# Side-chain edits in a minibinder against CheW

The target was the CheW protein from Spirochaetota.

Target sequence: MGHNNQYLTFRLEDEQYAVSVYSVREVLEYAPITRLPQTAAYLKGVINLRGVGIPVIDLRTKFGMPEVPVTKDTSIIVLDITGREGLLIIGALADSVQEVIELEARDIEPAPRFGNNLAVEYIQGIGKKDGKFIIILNMDKILSTDDVIDISHLDTQGTQIPISESTT

Starting binder sequence: MKLVLVVVQSKDFEVEFLVEEEYKPLFEDASVVPSKPDRVLVLYRSEGRPRIESVDYKDGEIVTVEFELPLGGEYEVIEVEARFRRLR

Folding the sequences together gives this model.
Amino acid sequence: MGHNNQYLTFRLEDEQYAVSVYSVREVLEYAPITRLPQTAAYLKGVINLRGVGIPVIDLRTKFGMPEVPVTKDTSIIVLDITGREGLLIIGALADSVQEVIELEARDIEPAPRFGNNLAVEYIQGIGKKDGKFIIILNMDKILSTDDVIDISHLDTQGTQIPISESTT
Amino acid sequence: MKLVLVVVQSKDFEVEFLVEEEYKPLFEDASVVPSKPDRVLVLYRSEGRPRIESVDYKDGEIVTVEFELPLGGEYEVIEVEARFRRLR
Repeated sequence: MGHNNQYLTFRLEDEQYAVSVYSVREVLEYAPITRLPQTAAYLKGVINLRGVGIPVIDLRTKFGMPEVPVTKDTSIIVLDITGREGLLIIGALADSVQEVIELEARDIEPAPRFGNNLAVEYIQGIGKKDGKFIIILNMDKILSTDDVIDISHLDTQGTQIPISESTT
Repeated sequence: MKLVLVVVQSKDFEVEFLVEEEYKPLFEDASVVPSKPDRVLVLYRSEGRPRIESVDYKDGEIVTVEFELPLGGEYEVIEVEARFRRLR
């Protein structure tokens, strides 16, 4: 029986986050992103991954954090997202990627609720490792319905998202 | 030109990588983690930075995998023959 208790950890600002490795396709170093006109601010644009245009979102912007300059540690986590409209492949910007860790259910606590804000729906739980808290994300819930629609329009306008001088 | 066999045993997998000798250090420190039923993640470090590639595989069969490696600040694609064996 398949059991996935392994998580890829990454950093946004001073906080550690994690996603299930089940959703992870690869981790790339930052590559220049081709911006698309008339898209939400958190949809930074597309990258060319082996001839396929992959939309990239900025988790900082999605979570309401300030943007920061790209560094040598900046990475793109390529993910499989399962939504109502089927599977999507997206990239997510992270300040740095750290490691794969194992967390048992006993190491994961329910997400705390502060006030009546429902913005934490994409937080699966809070893991603990080595005295540090890790915010575990459910990537299938990170995109709103509008986000999925916007990304689907990129996918349906052709087989490839335009990449400047690169071949497809 | 000189190929070497690198054997890595992670918690869930034993993996054999047949690579050119110059890439041996990258694969010696690699680990392999299950993702989906027919997919693994190969984790390695390049210039101190973690990298992850996904590989579609069949248990015990040799597959040819393309890795995109940022070696020395340059982007290279290398082909690696690999065999992934699940350890229960």

All structures and binding outcomes described here were computed, and none was measured.

## Ser35Val+Ser54Asn

The Ser35Val+Ser54Asn variant was predicted to bind worse than the starting design, which remained the baseline. Binder Ser35, in strand 3, had hydrogen-bonded to the backbone of target Val21, and Ser54, in strand 5, to that of target Arg25. Valine cannot make such a side-chain bond, but the variant could not be placed reliably, and neither edit could be blamed individually.

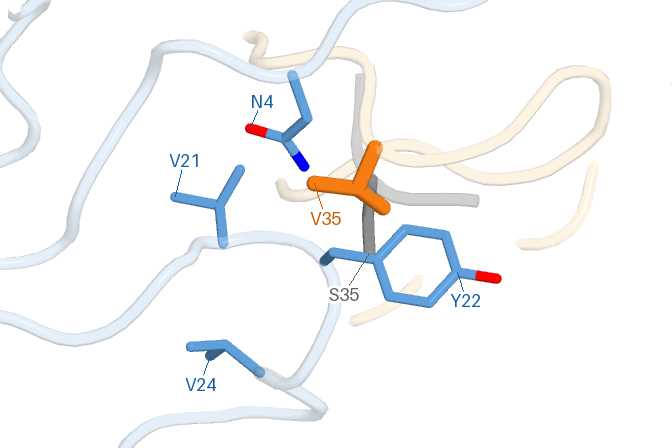
Ser35Val, laid onto the earlier pose near target Val21 and Tyr22, with the old side chain gray, the new one orange and target residues blue. Here and below, any dashes link polar atoms that lie close in one sampled model; the text goes by what most predictions agree on, which may be fewer bonds.

## Arg49Lys+Glu53Arg

Against the target, Arg49Lys+Glu53Arg made for a far better predicted binder, and it became the baseline. Both edits lay in strand 5. Arg49 had formed a salt bridge with target Glu29 and a hydrogen bond to the Lys72 backbone, whereas lysine rested against target Lys72 and Asp73. Glu53 had sat near the like-charged target Glu26; arginine lay against that residue, although close to target Arg50. Relief of repulsion between the glutamates plausibly helped, but the edits were not separated.

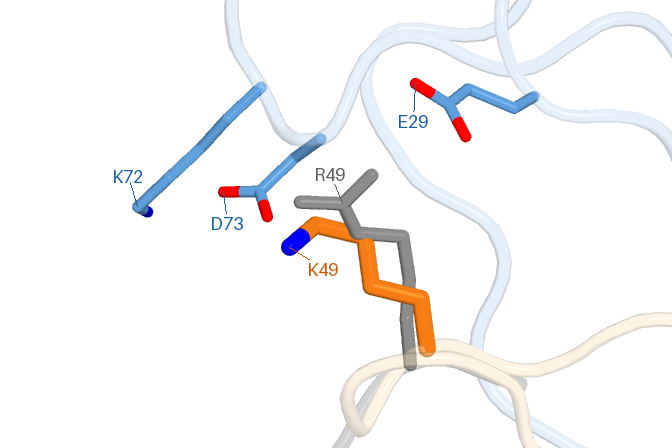
Arg49Lys with target Glu29, Lys72 and Asp73.

## Glu68Thr

The expected effect of Glu68Thr on affinity was beneficial, and the edit was carried forward. In strand 6, glutamate had leaned on target Arg50. Threonine hydrogen-bonded to that arginine and also met target Leu28 and Leu49, so its hydroxyl and methyl groups probably suited this partly polar, partly hydrophobic patch. Elsewhere, binder Lys49 gained a salt bridge to target Asp73, while binder Lys11 lost its bridge to target Glu102.

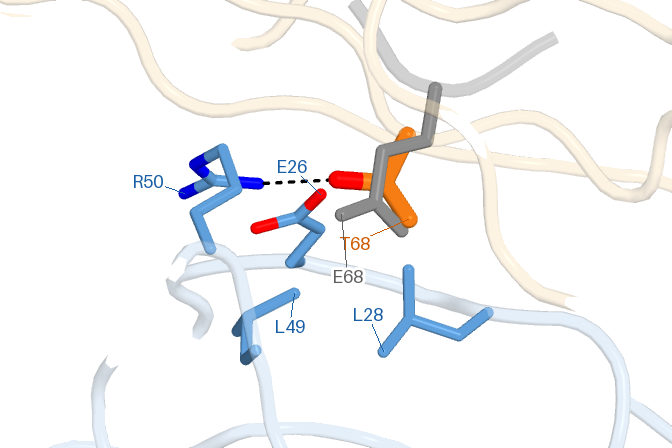
Glu68Thr with target Leu28, Leu49 and Arg50.

## Leu41Phe+Arg51Tyr

Judged against the baseline, the modelled hold of Leu41Phe+Arg51Tyr on the target was far looser. Leu41, in strand 4, had touched target Val21. Arg51, in strand 5, had lain along target Leu28 and Glu29 and hydrogen-bonded to Ser75. The aromatic rings may have fitted poorly, but no dependable pose emerged to show which edit mattered.

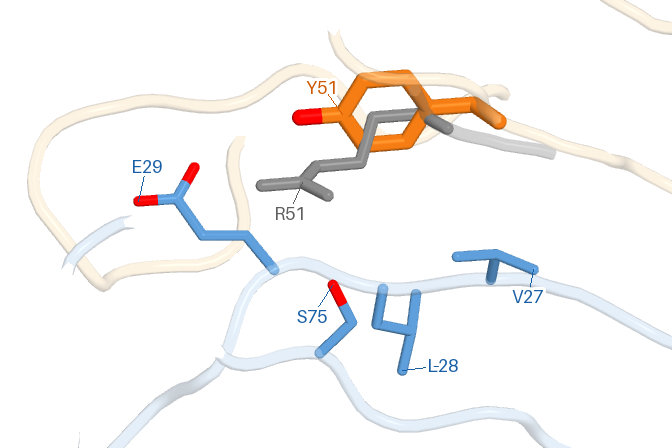
Arg51Tyr with target Leu28, Glu29 and Ser75.

## Leu41Ile

The Leu41Ile variant was predicted to bind far worse. Leucine had nestled against target Val21, whereas isoleucine only grazed Val21 and Val24. Binder Ser35 also lost its hydrogen bond, and binder Lys36 and Lys49 their salt bridges. Since these isomers are similarly hydrophobic, the position seemed to depend on leucine's shape.

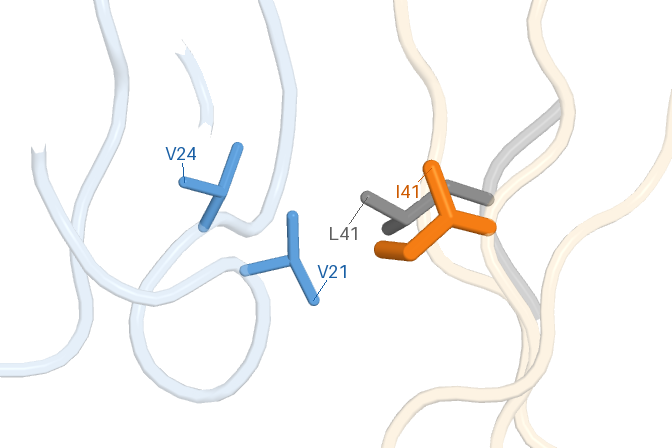
Leu41Ile with target Val21 and Val24.

## Tyr75Asp

Tyr75Asp made for a worse binder in the prediction. The tyrosine, in strand 7, had covered target Leu28, Ala31 and Ile47 and hydrogen-bonded to the Glu29 backbone. Aspartate kept no lasting contact, and binder Thr68 lost touch with the target's leucines. A short, charged side chain was presumably a poor substitute for a ring on this hydrophobic surface.

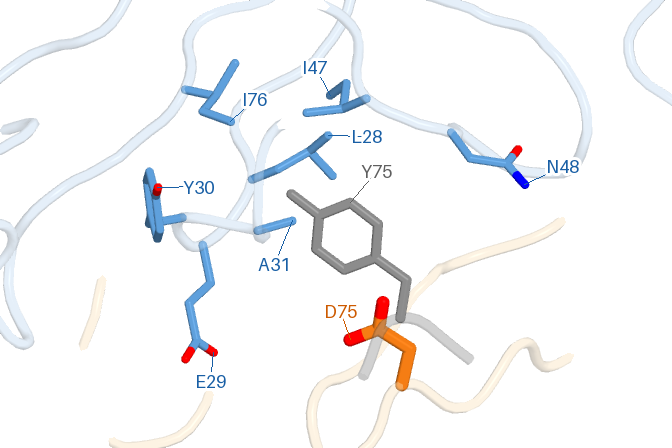
Tyr75Asp with target Leu28, Glu29, Ala31 and Ile47.

## Ser35Ala

The computed effect of Ser35Ala on affinity was detrimental. Without the hydroxyl, the hydrogen bond to the target Val21 backbone disappeared, and alanine merely brushed Val21 and Tyr22. Together with the earlier valine-containing variant, this suggested that a small polar residue suited the position.

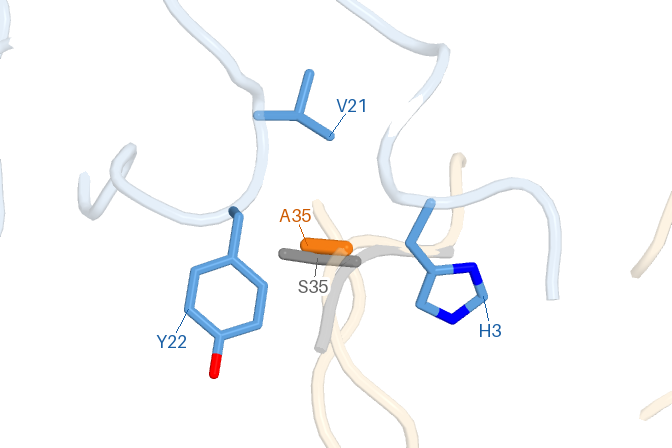
Ser35Ala with target Val21 and Tyr22.

## Lys36Gln

With Lys36Gln, the predicted hold on the target was neither firmer nor looser, and the baseline stood. This strand 3 lysine had lain against target Tyr22 and paired with Asp80. Glutamine kept the Tyr22 contact and hydrogen-bonded to its backbone, perhaps offsetting the lost salt bridge. Binder Ser35 exchanged its hydrogen bond for simple contact with target Val21, so that bond was not indispensable in every setting.

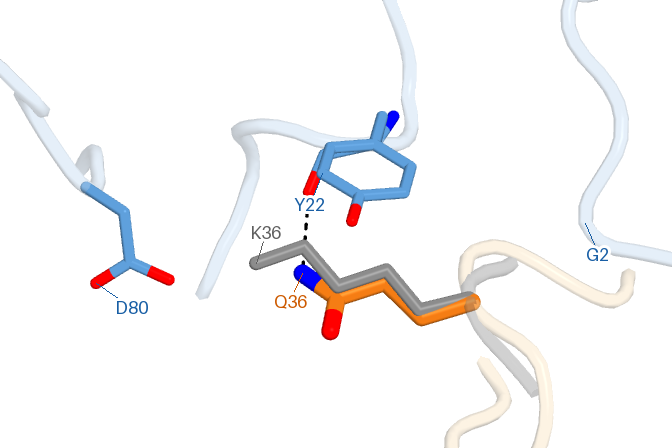
Lys36Gln with target Tyr22 and Asp80.

## Pro70Glu

The Pro70Glu variant was expected to bind about as well as the baseline and was not kept. Both side chains touched target Glu29 from strand 6. Glutamate brought like charges together without evident cost, possibly because solvent screened them.

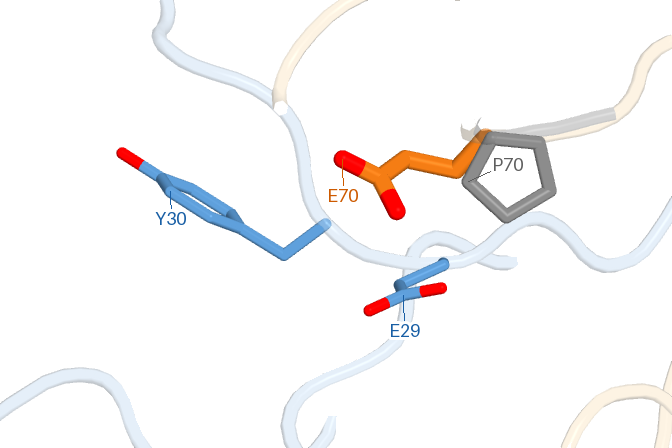
Pro70Glu with target Glu29 and Tyr30.

## Thr68Gly+Tyr75Asp

Thr68Gly+Tyr75Asp made for a far worse predicted binder. Neither new residue held a steady contact, so threonine's links to target Leu28, Leu49 and Arg50 vanished along with those of the tyrosine. Binder Val77 also left target Arg50. The drop exceeded that of Tyr75Asp alone, suggesting that Thr68 contributed in its own right.

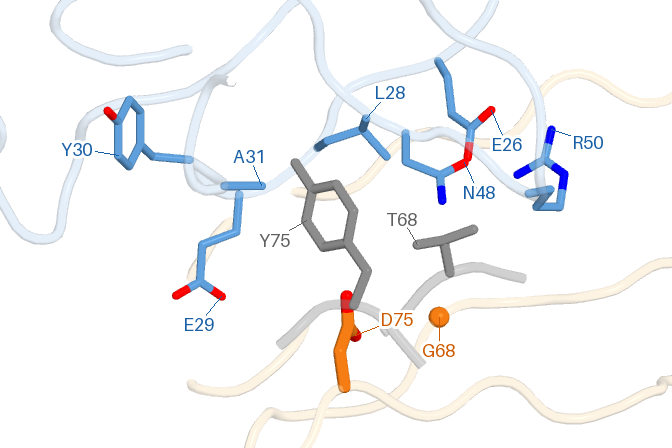
Thr68Gly+Tyr75Asp with target Leu28, Glu29, Ala31 and Arg50.

## Arg53Val

The modelled effect of Arg53Val on affinity was detrimental. Arginine had extended along target Glu26, whereas valine scarcely reached Arg25 or Glu26. Valine avoided the like charge of target Arg50, and the bridge from binder Lys11 to target Glu102 returned, yet neither compensated. Arginine therefore seemed to offer more than the absence of a negative charge, probably through its length and positive tip.

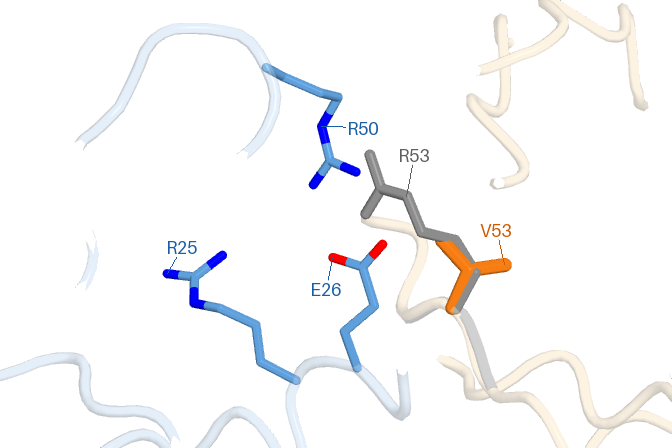
Arg53Val with target Arg25, Glu26 and Arg50.

## Ile52Ala

Judged against the baseline, the predicted hold of Ile52Ala was firmer, and this variant became the new baseline. Isoleucine, in strand 5, had contacted target Leu8 and Val27. Alanine gave up Leu8 but kept both the Val27 contact and the hydrogen bond between their backbones. Binder Lys11 regained its bridge to target Glu102, although that had also happened with Arg53Val. A smaller side chain may have let the strands settle together, but the contacts did not establish a cause.

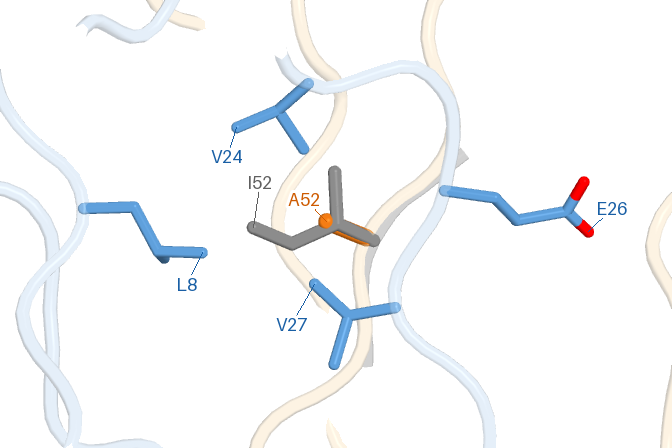
Ile52Ala with target Leu8 and Val27.

## Pro50Arg

The Pro50Arg variant was predicted to bind about equally, and proline was retained. At this strand 5 position, proline had touched target Val97, and arginine reached both Val97 and Gln98. The extra contact brought no apparent benefit.

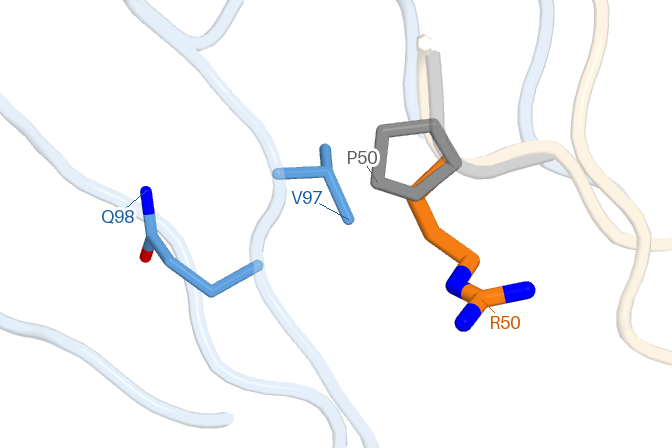
Pro50Arg with target Val97 and Gln98.

## Lys24Arg+Glu66Ile

Lys24Arg+Glu66Ile left predicted binding essentially unchanged and was not adopted. Binder position 24, in helix 1, made no lasting target contact with either residue. In strand 6, isoleucine preserved the contact of Glu66 with target Arg50 but could not form its salt bridge, while binder Tyr75 lost touch with target Ile47. The bridge thus appeared dispensable in this variant.

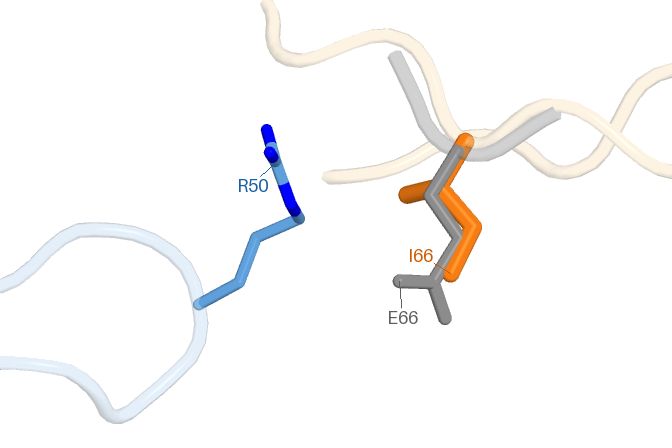
Glu66Ile with target Arg50.

## Ser54Ala

No effect on affinity was expected from Ser54Ala, and serine stayed. Alanine lost the side-chain hydrogen bond to the backbone of target Arg25 but still touched that residue and kept the bond between their backbones. Strand pairing probably mattered more here than the hydroxyl.

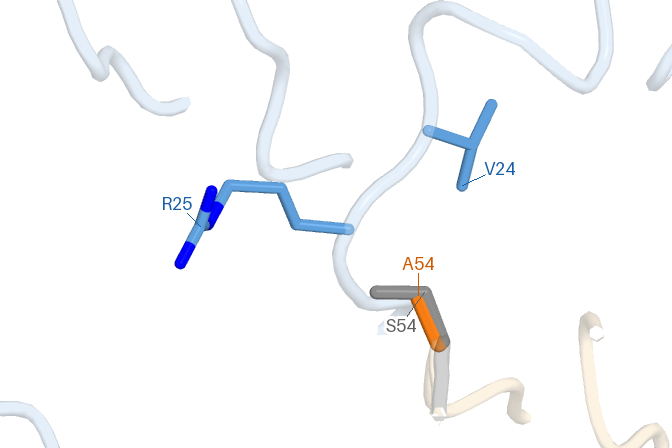
Ser54Ala with target Val24 and Arg25.

## Leu3Lys

The computed hold of Leu3Lys was neither firmer nor looser than the baseline's, and the edit was not kept. Neither residue engaged the target from strand 1, which likely explained the tolerance. Binder Tyr75 again lost contact with target Ile47 without evident penalty.

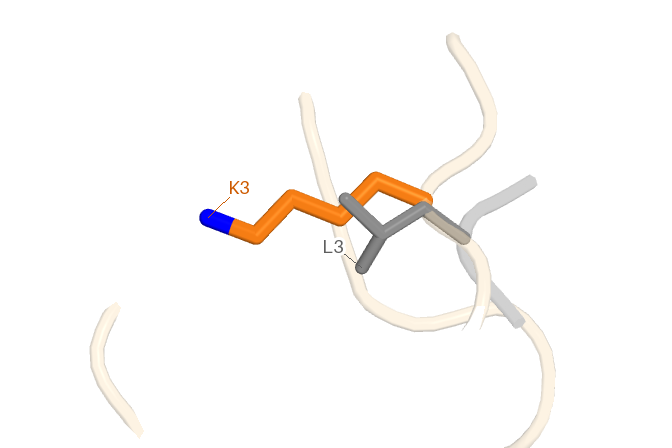
Leu3Lys, with no target residue close enough to be drawn.

## The final design

The best design carried Arg49Lys+Ile52Ala+Glu53Arg+Glu68Thr. It had a confidently modelled interface and was predicted to bind far better than the starting design.

Final binder sequence: MKLVLVVVQSKDFEVEFLVEEEYKPLFEDASVVPSKPDRVLVLYRSEGKPRARSVDYKDGEIVTVEFTLPLGGEYEVIEVEARFRRLR

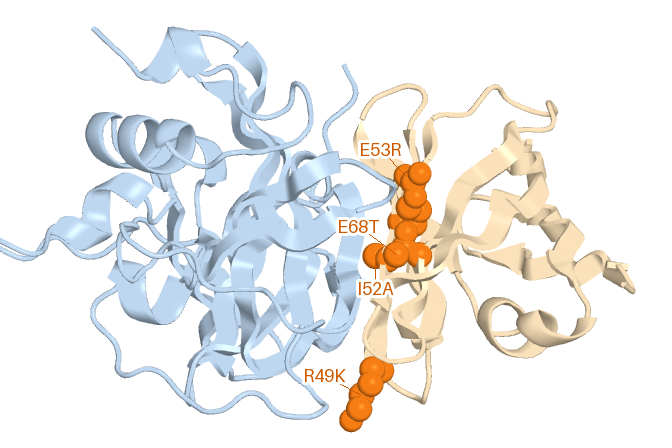
The final complex, with the target pale blue, the binder pale orange and side chains that differ from the start as orange spheres.

## What the predictions favored against CheW

The predictions favored a binder whose strand 5 paired with target Arg25 and Val27 through the backbones of positions 54 and 52. Small side chains sufficed at both, and alanine surpassed isoleucine at 52. Between them, position 53 favored a long, positive side chain beside target Glu26. Lys49, near target Asp73, accompanied that arginine but was never tested alone, and the individual contribution of binder Arg51 likewise remained unresolved.

On one flank, the models favored Thr68 and Tyr75 over the hydrophobic patch around target Leu28, with their polar groups bonded to target Arg50 and the Glu29 backbone. On the other, they favored Leu41 and Ser35 against target Val21. Binder positions 3, 24, 36, 50, 66 and 70 tolerated the replacements tried.

The predictions argued against isoleucine at binder position 41, alanine at 35, valine and probably glutamate at 53, and aspartate at 75, especially with glycine at 68. They also disfavored the pairs Ser35Val+Ser54Asn and Leu41Phe+Arg51Tyr.